# Mutations in a minibinder against 4'-phosphopantetheinyl transferase

The target was 4'-phosphopantetheinyl transferase from Actinomycetes.

Target sequence: MIGRIVPDGIAAAELFEDPPGLRPHPQEEPLVARAVEKRRREFAGARHCARQAMRTLGVDPAPVLRGEMGDPVWPRGVVGSLTHCDGYRGAVLGYSLQIRSLGIDAEPHDVLPDGVLPAVSLEPEREWLASAGDDLHWDRLLFCAKEATYKAWFPLTKRWLGFEDAHITFERDTTSDVVTGTFHSRLLVPGDTLDGQPLTGFDGRWLIADGLVLTAITVR

Starting binder sequence: MSEELKKVIKEYYKEEKGEEYTPEEIEEMFKNKGIDLEKVFKQLGKNPEKMKEFLKFFVDKFIYF

Folding the sequences together gives this model.
């Protein structure tokens, strides 16, 4: 699924169920030593996908640790993003010489719980959602795009990005036989980066299939 | 944050995630994302079950990656 919304040259791996006996890498184990079993499976599953994508990319499989802000730490010369939800684990990786950053998110295709939409959306986004029709859970897709935006933003800036700091706009590809399209994330805060190329926004793709919502941002 | 909200965060986090972070650390993570948990709790009528559902939605997504 995720490979349909990332460009060629990005290694992708995903799981729709966890293999038997899946555990964290020994060096990853301290990161989830106090976590409940569900969290341990999510963690191990996403990082299993990351190591599969490393193999596809021609990189020796390695543990994926966490930085101080909870961000995944990749091998030198690699950029990537992880995601999980019920029924899904995924990872995408690329070479840092070709790809500045990646951000992915996976969600169940269902309404947001009470209180969530006001917490993650801007008024113009809510106005657009109200006009967008009800054949899709556009509220869930908005959240999914906001998460992909943060994941693409953080490696380049090492700064927080609040939900109010990006304005998401969507387009649907009505010529496709699959439910898919594009989105744009317009940054509402300064986009200065560690690499000296400022950000003003991101272009992403979305896909809805098999009860899942997927978003992907590739920053070149 | 109020003691009432702190108790709800402790109960949720212990039940769902274990004791990896304190309620204060969780509040700071939400604040960094632009979410005031005390305001949300009040808007949800200070209902512990609605607040736990709100927390369940977010905690997997931006605290553990």
């Amino acid at each position: 699924m995720i490979g349909r919304i990332v460009p060629d040259g990005i290694a992708a791996a995903e799981l729709f169920e966890d293999p038997p006996g899946l555990r964290p890498h020994p060096q990853e184990e301290p990161l989830v030593a106090r976590a409940v079993e569900k969290r341990r499976r999510e963690f191990a599953g996403a990082r299993h996908c990351a190591r599969q994508a490393m193999r596809t990319l021609g990189v020796d499989p390695a543990p994926v640790l966490r930085g101080e802000m909870g961000d995944p730490v990749w091998p030198r010369g690699v950029v990537g993003s992880l995601t999980h939800c019920d029924g899904y684990r995924g990872a995408v990786l690329g070479y840092s010489l070709q790809i500045r950053s990646l951000g992915i998110d996976a969600e169940p295709h269902d309404v947001l719980p009470d209180g969530v939409l006001p917490a993650v959306s801007l008024e113009p986004e809510r106005e657009w959602l109200a006009s967008a029709g009800d054949d899709l859970h556009w509220d869930r897709l908005l959240f999914c795009a906001k998460e992909a935006t943060y994941k693409a933003w953080f490696p380049l800036t090492k700064r927080w990005l609040g939900f109010e700091d990006a304005h998401i706009t969507f387009e649907r590809d009505t010529t496709s036989d699959v439910v898919t399209g594009t989105f744009h994330s317009r940054l509402l805060v300064p986009g200065d980066t560690l690499d000296g190329q400022p950000l003003t926004g991101f272009d992403g793709r979305w896909l809805i299939a098999d009860g899942l919502v997927l978003t992907a941002i590739t920053v070149r | 944050m109020s003691e009432e909200l702190k108790k709800v965060i402790k109960e949720y986090y212990k039940e769902e995630k274990g004791e990896e972070y304190t309620p204060e650390e969780i509040e700071e993570m939400f604040k960094n994302k632009g979410i005031d948990l005390e305001k949300v709790f009040k808007q949800l009528g200070k209902n512990p079950e609605k607040m736990k559902e709100f927390l369940k939605f977010f905690v997997d997504k931006f605290i553990y990656f």

All structures were computed, and each effect came from comparing predicted interfaces rather than from measurement.

## Lys33 to Glu

Binder Lys33, in helix 2, hydrogen-bonded to the backbone of target Leu161, lay against Phe163 and shared a backbone hydrogen bond with it. Under the mutation to Glu, predicted binding was far worse, and the starting sequence remained the working design. Glu33 lost these contacts and touched only target Trp160. Its negative charge probably suited a site near target Glu147 poorly.

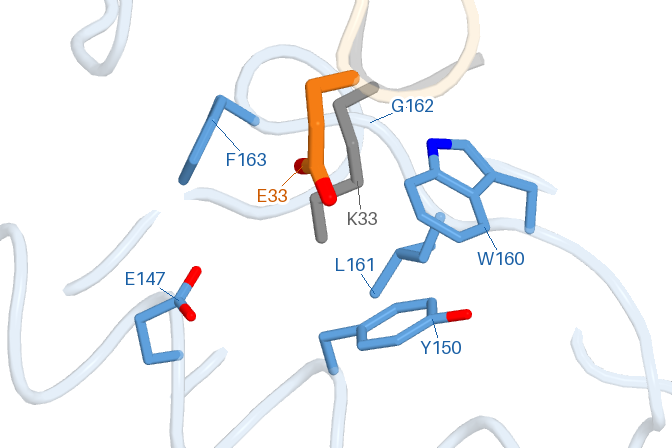
Lys33 to Glu, with the old side chain gray, the new one orange and target residues, including Glu147, Trp160 and Phe163, blue. Here and below, any dashes link polar atoms that lie close in one sampled model; the discussion ignores those that don't recur across predictions.

## Ile35 to Val and Phe58 to Trp

Binder loop residue Ile35 touched target Ala119 and Phe163, while Phe58 in helix 4 met target Val116, Val120, Phe143 and Phe163. When Val35 and Trp58 were modeled, the complex was destabilized, and neither was kept. Both retained their partners, but binder Lys33 lost its bond to target Leu161 and binder Phe54 left target Ala119. The altered sizes may have disturbed the fit on this hydrophobic patch.

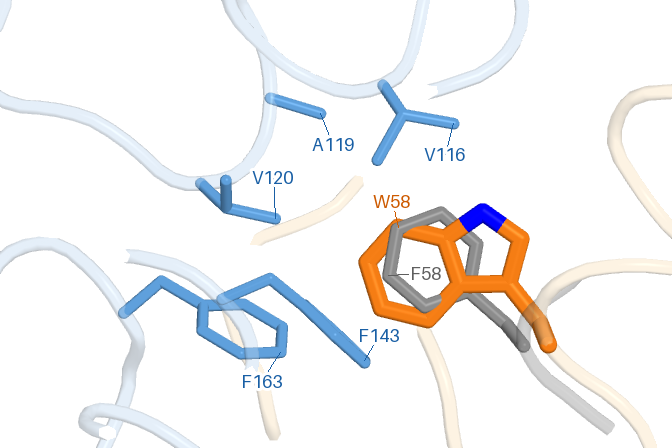
Phe58 to Trp among target Val116, Val120, Phe143 and Phe163.

## Asn32 to Lys, Ile63 to Asp and Tyr64 to Lys

Binder Asn32 in helix 2 rested on target Trp160. In helix 4, Ile63 grazed target Arg66, and Tyr64 held target Arg39 through packing and a backbone hydrogen bond. The candidate with Lys32, Asp63 and Lys64 showed a loss in predicted affinity and was dropped.

Lys32 stayed on Trp160, while Asp63 and Lys64 formed salt bridges with target Arg39 and Asp105, respectively. Binder Lys33 and Lys61 lost hydrogen bonds to the target backbone, which may have outweighed the new charge pairs.

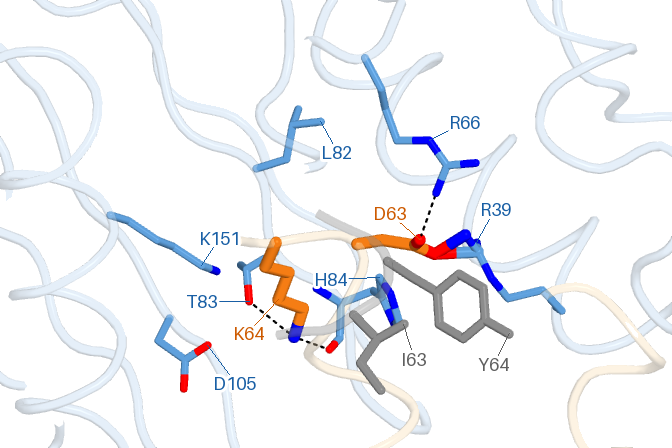
Tyr64 to Lys and Ile63 to Asp near target Arg39, His84 and Asp105, with the old binder overlaid on the new pose.

## Lys33 to Arg

Binder Lys33, which contacted target Leu161 and Phe163, was changed to Arg. Under this mutation, predicted binding was better, and the candidate became the working design. Arg33 preserved the earlier contacts, added a salt bridge with target Glu147 and lay against target Tyr150. Its longer reach and flat guanidinium group probably let it engage an acid, a backbone carbonyl and an aromatic ring together.

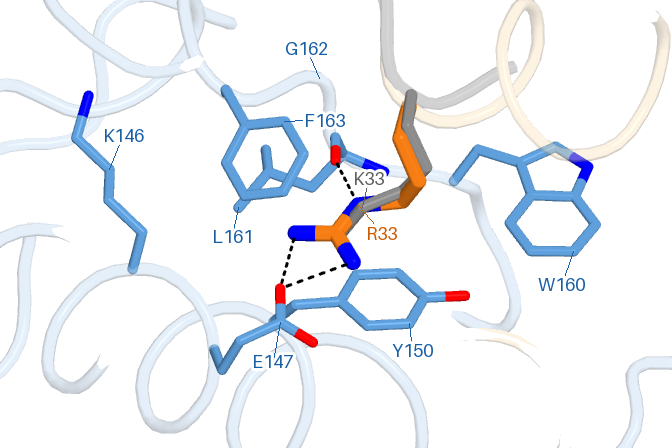
Lys33 to Arg beside target Glu147, Tyr150, Leu161 and Phe163.

## Asn32 to Trp and Lys61 to Ile

Binder Asn32 touched target Trp160. Lys61, in helix 4, bonded to the backbone of target His84 and Ala106, paired with Glu107 and touched Phe143. When Trp32 and Ile61 were modeled, the complex was destabilized, so both were discarded. Trp32 still met Trp160, whereas Ile61 lay against target Phe143 and Glu147 without polar bonds. A hydrophobic side chain may fit this acidic pocket badly, although its effect was not isolated.

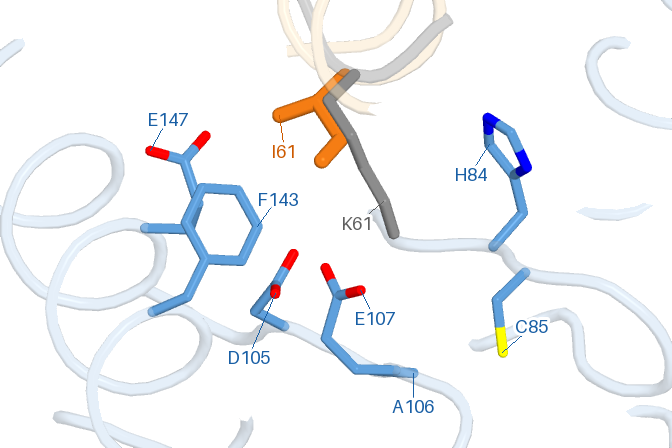
Lys61 to Ile near target His84, Glu107, Phe143 and Glu147.

## Arg33 to Tyr and Gly34 to Gln

Binder Arg33 engaged target Glu147, Tyr150, Leu161 and Phe163, and the adjacent loop residue Gly34 skimmed target Gly162 and Glu164. The candidate with Tyr33 and Gln34 lost predicted affinity and was set aside. Tyr33 packed among target Tyr150, Trp160 and Phe163, and Gln34 scarcely reached Glu164. Aromatic packing apparently did not replace the arginine's salt bridge and hydrogen bonds.

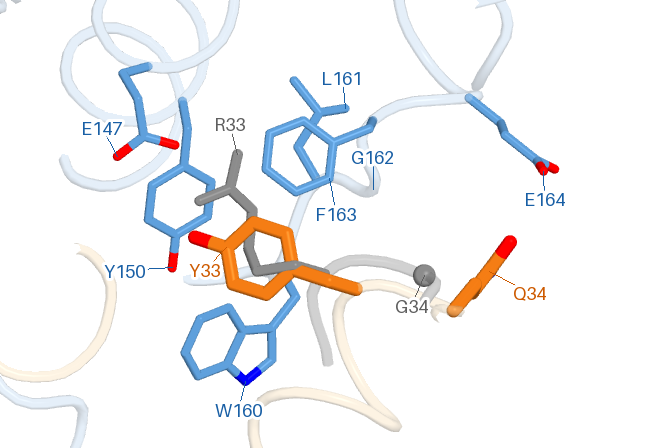
Arg33 to Tyr and Gly34 to Gln near target Tyr150, Trp160, Phe163 and Glu164.

## Gly18 to Leu and Glu19 to Ile

In the binder loop after helix 1, Gly18 lightly touched target Arg34 and Val36, and Glu19 had only marginal contact with Arg34. With Leu18 and Ile19, predicted binding was better, and both entered the working design.

Leu18 grazed target Arg39, while Ile19 lay against Arg34 and bonded to it through its backbone. Binder Glu16 and Lys17 gained backbone hydrogen bonds to Arg39. The benefit may therefore have come from repositioning the loop more than from either side chain.

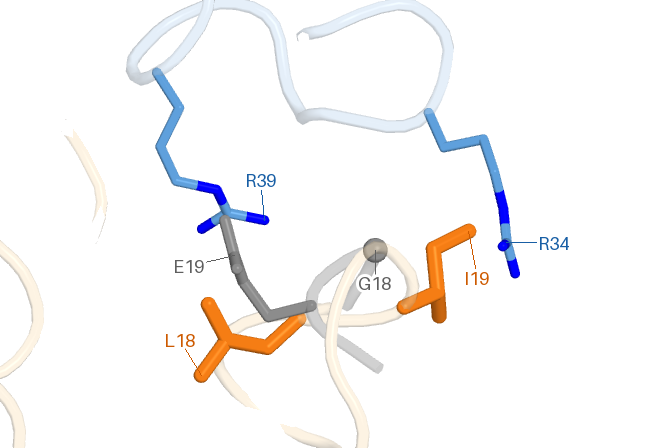
Gly18 to Leu and Glu19 to Ile near target Arg34 and Arg39, with the old binder overlaid on the new pose.

## Asn32 to Thr and Val40 to Phe

Binder Asn32 touched and hydrogen-bonded to target Trp160, and Val40 in helix 3 just reached target Ala119. When Thr32 and Phe40 were modeled, the complex was essentially unaffected, and the working design stood. Thr32 contacted target Met69, Tyr150 and Trp160, and Phe40 covered target Pro118 and Ala119. Losing the hydrogen bond and binder contacts with target Asp114 may have offset this packing.

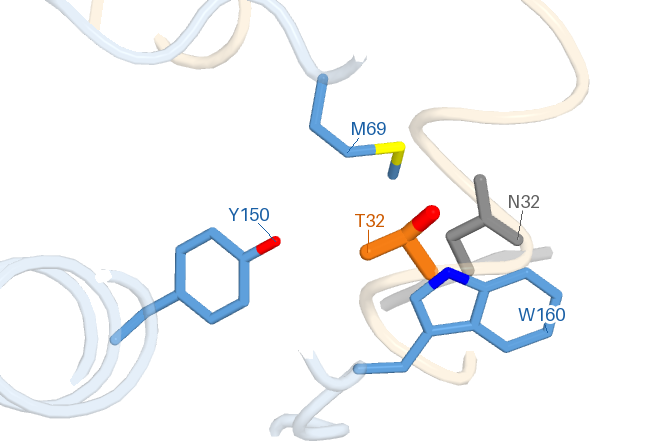
Asn32 to Thr beside target Met69, Tyr150 and Trp160.

## Glu16 to Asn, Glu20 to Gln and Arg33 to Phe

Binder Glu16 in helix 1 made a backbone hydrogen bond to target Arg39. Loop residue Glu20 paired with that arginine and touched target Ala35, while binder Arg33 bridged target Glu147 and Leu161. The candidate with Asn16, Gln20 and Phe33 showed a large loss in predicted affinity and was rejected.

Asn16 and Gln20 made no lasting target contact, and neighboring loop contacts disappeared. Phe33 retained aromatic packing and the backbone bond with target Phe163, but lost Glu147 and Leu161. Weakening two separate sites probably explained the size of the loss.

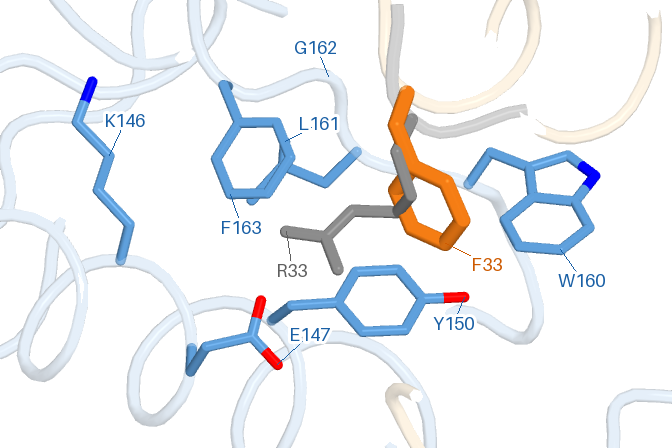
Arg33 to Phe among target Glu147, Tyr150, Trp160 and Phe163.

## Lys10 to Glu

Binder Lys10, in helix 1, had no persistent contact with the target. Under the mutation to Glu, predicted binding was about the same, and Lys10 was retained. Glu10 found no partner either, which likely explained why reversing the charge mattered little.

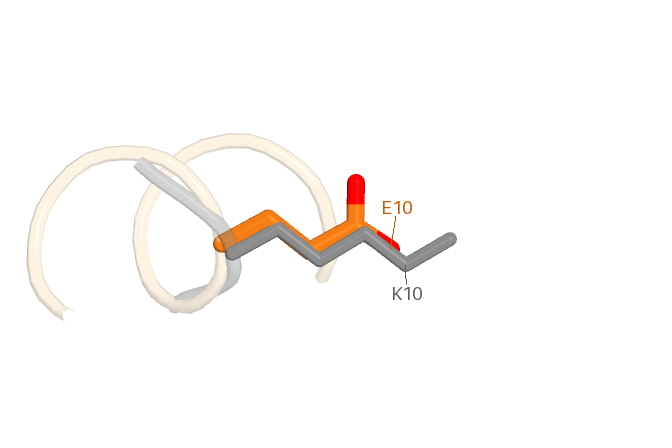
Lys10 to Glu, with no target residue near enough to be drawn.

## Phe65 to Asn

The binder's C-terminal Phe65 rested against target Lys151. When Asn was modeled there, the complex was about as stable, and the mutation was not adopted. Asn65 only brushed target Arg47, Arg66, Gly70 and His84, suggesting that the terminal ring had contributed little.

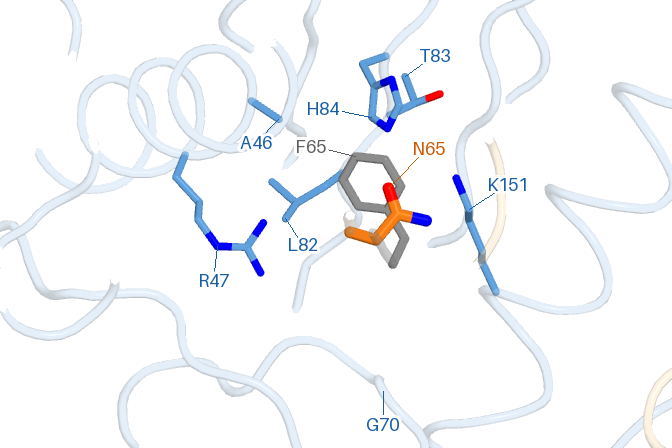
Phe65 to Asn near target Arg47, Gly70, His84 and Lys151.

## Tyr13 to Leu, Ile19 to Glu and Lys61 to Asp

Binder Tyr13 in helix 1 had no stable target contact, and Ile19 held target Arg34. Binder Lys61 paired with target Asp105 and Glu107, bonded to the backbone of His84 and Ala106, and touched Phe143. The candidate with Leu13, Glu19 and Asp61 gained predicted affinity and became the working design.

The mutated residues' own contacts did not explain this: Leu13 and Glu19 had no steady partners, and Asp61 sat near the like charge of target Glu147. Elsewhere, binder Glu16 and Asp60 gained salt bridges with target Arg39, which may have compensated. No single mutation could be credited.

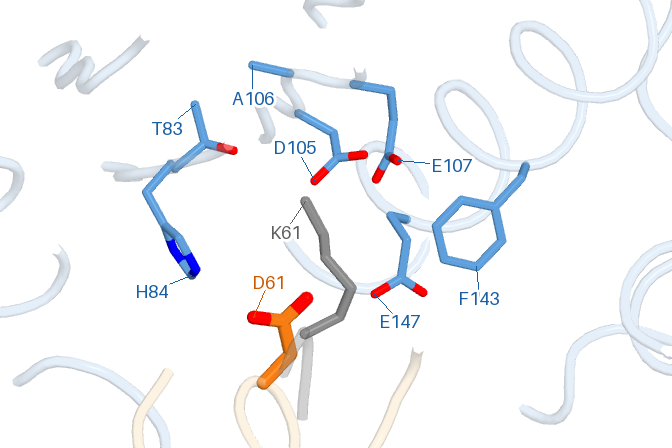
Lys61 to Asp near target Asp105, Glu107, Phe143 and Glu147.

## Glu20 to Met, Arg33 to Lys and Asp61 to Met

Binder Glu20 paired with target Arg34, and binder Arg33 with target Glu147, which also lay near binder Asp61. With Met20, Lys33 and Met61, predicted binding was worse, and none was kept. Met20 touched Arg34, Met61 met target Phe143 and Glu147, and Lys33 held only target Phe163. The lost salt bridges probably cost more than removing the repulsion at position 61 returned.

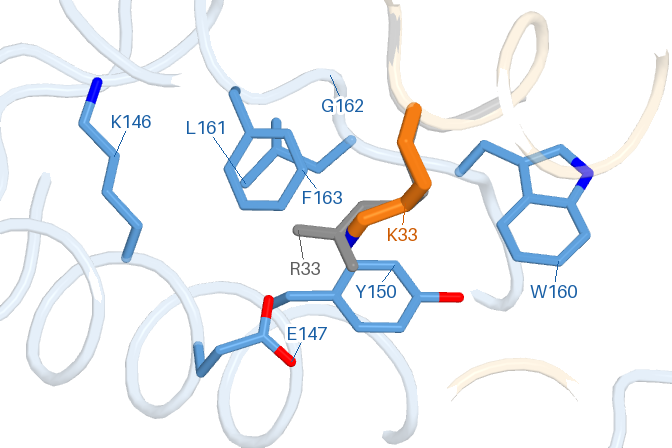
Arg33 to Lys beside target Glu147, Tyr150, Leu161 and Phe163.

## Lys17 to Arg

Binder loop residue Lys17 lay against target Val36. When Arg was modeled in its place, the complex was largely unaffected, and Lys17 stayed. Arg17 made the same contact, presumably because either side chain offers an aliphatic stretch to valine.

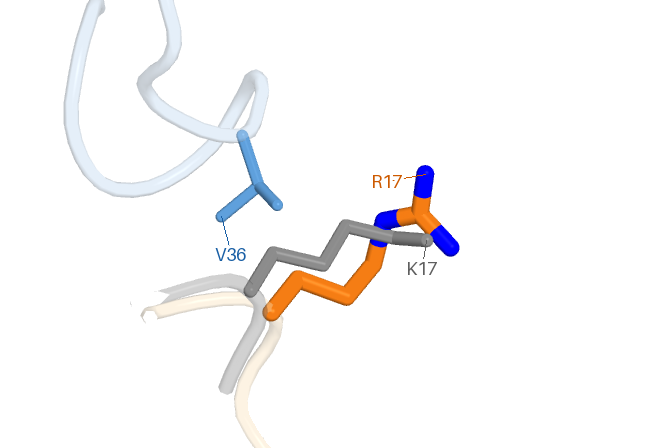
Lys17 to Arg beside target Val36.

## Glu20 to Asp

Binder Glu20 formed a salt bridge with target Arg34. The Asp20 candidate showed little change in predicted affinity and was not carried forward. The shorter acid kept the bridge, suggesting that this loop position tolerated either length.

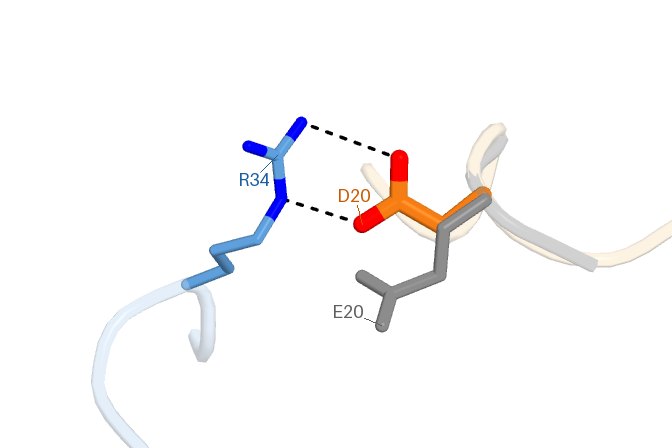
Glu20 to Asp beside target Arg34.

## Gly34 to Tyr and Leu44 to Pro

Binder Gly34 lay at the edge of target Gly162 and Glu164, and Leu44 in helix 3 touched target Asp114. Under the mutations to Tyr34 and Pro44, predicted binding was worse, leaving the working design unchanged.

Tyr34 reached target Leu161 and Gly162, but Pro44 lost Asp114 and binder Arg33 lost its backbone bond with target Phe163. Proline may have distorted the helix, or replacing the flexible glycine may have strained the loop.

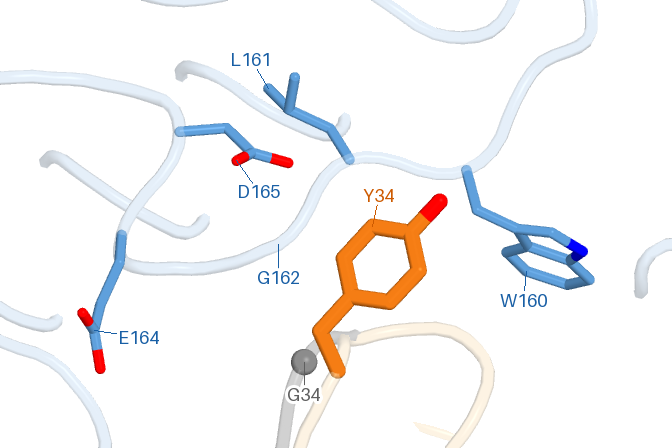
Gly34 to Tyr near target Leu161, Gly162 and Glu164.

## The final design and what the predictions favor

The best design carried Tyr13 to Leu, Gly18 to Leu, Lys33 to Arg and Lys61 to Asp, with position 19 back at Glu. Its predicted binding was far better than that of the start, and its interface was modeled with confidence.

Final binder sequence: MSEELKKVIKEYLKEEKLEEYTPEEIEEMFKNRGIDLEKVFKQLGKNPEKMKEFLKFFVDDFIYF

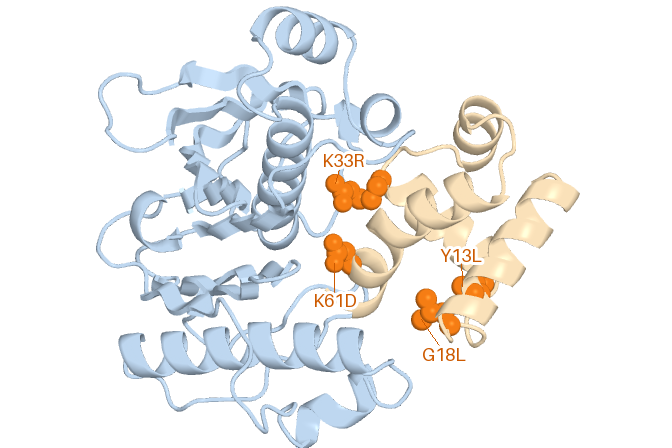
The final complex, with the target pale blue, the binder pale orange and side chains that differ from the start as orange spheres.

The predictions most clearly favored Arg at binder position 33, where it joined target Glu147, Tyr150, Leu161 and Phe163. Hydrophobic binder residues Ile35, Phe54, Phe57 and Phe58 covered the target patch around Val116, Ala119, Phe143 and Phe163. Acids at binder positions 16 and 60 complemented target Arg39, and either Glu or Asp at position 20 suited target Arg34. Position 61 accommodated Lys or Asp, while positions 10, 17 and 65 tolerated the substitutions tried.

The predictions disfavored Glu at binder position 33. Candidates also fared worse with aromatics at 33, hydrophobic residues at 61, larger residues replacing Gly34, Pro at 44, or Val35 with Trp58, although these were examined only in combinations. Added contacts generally did not help when they came at the expense of the polar bonds made by binder residue 33.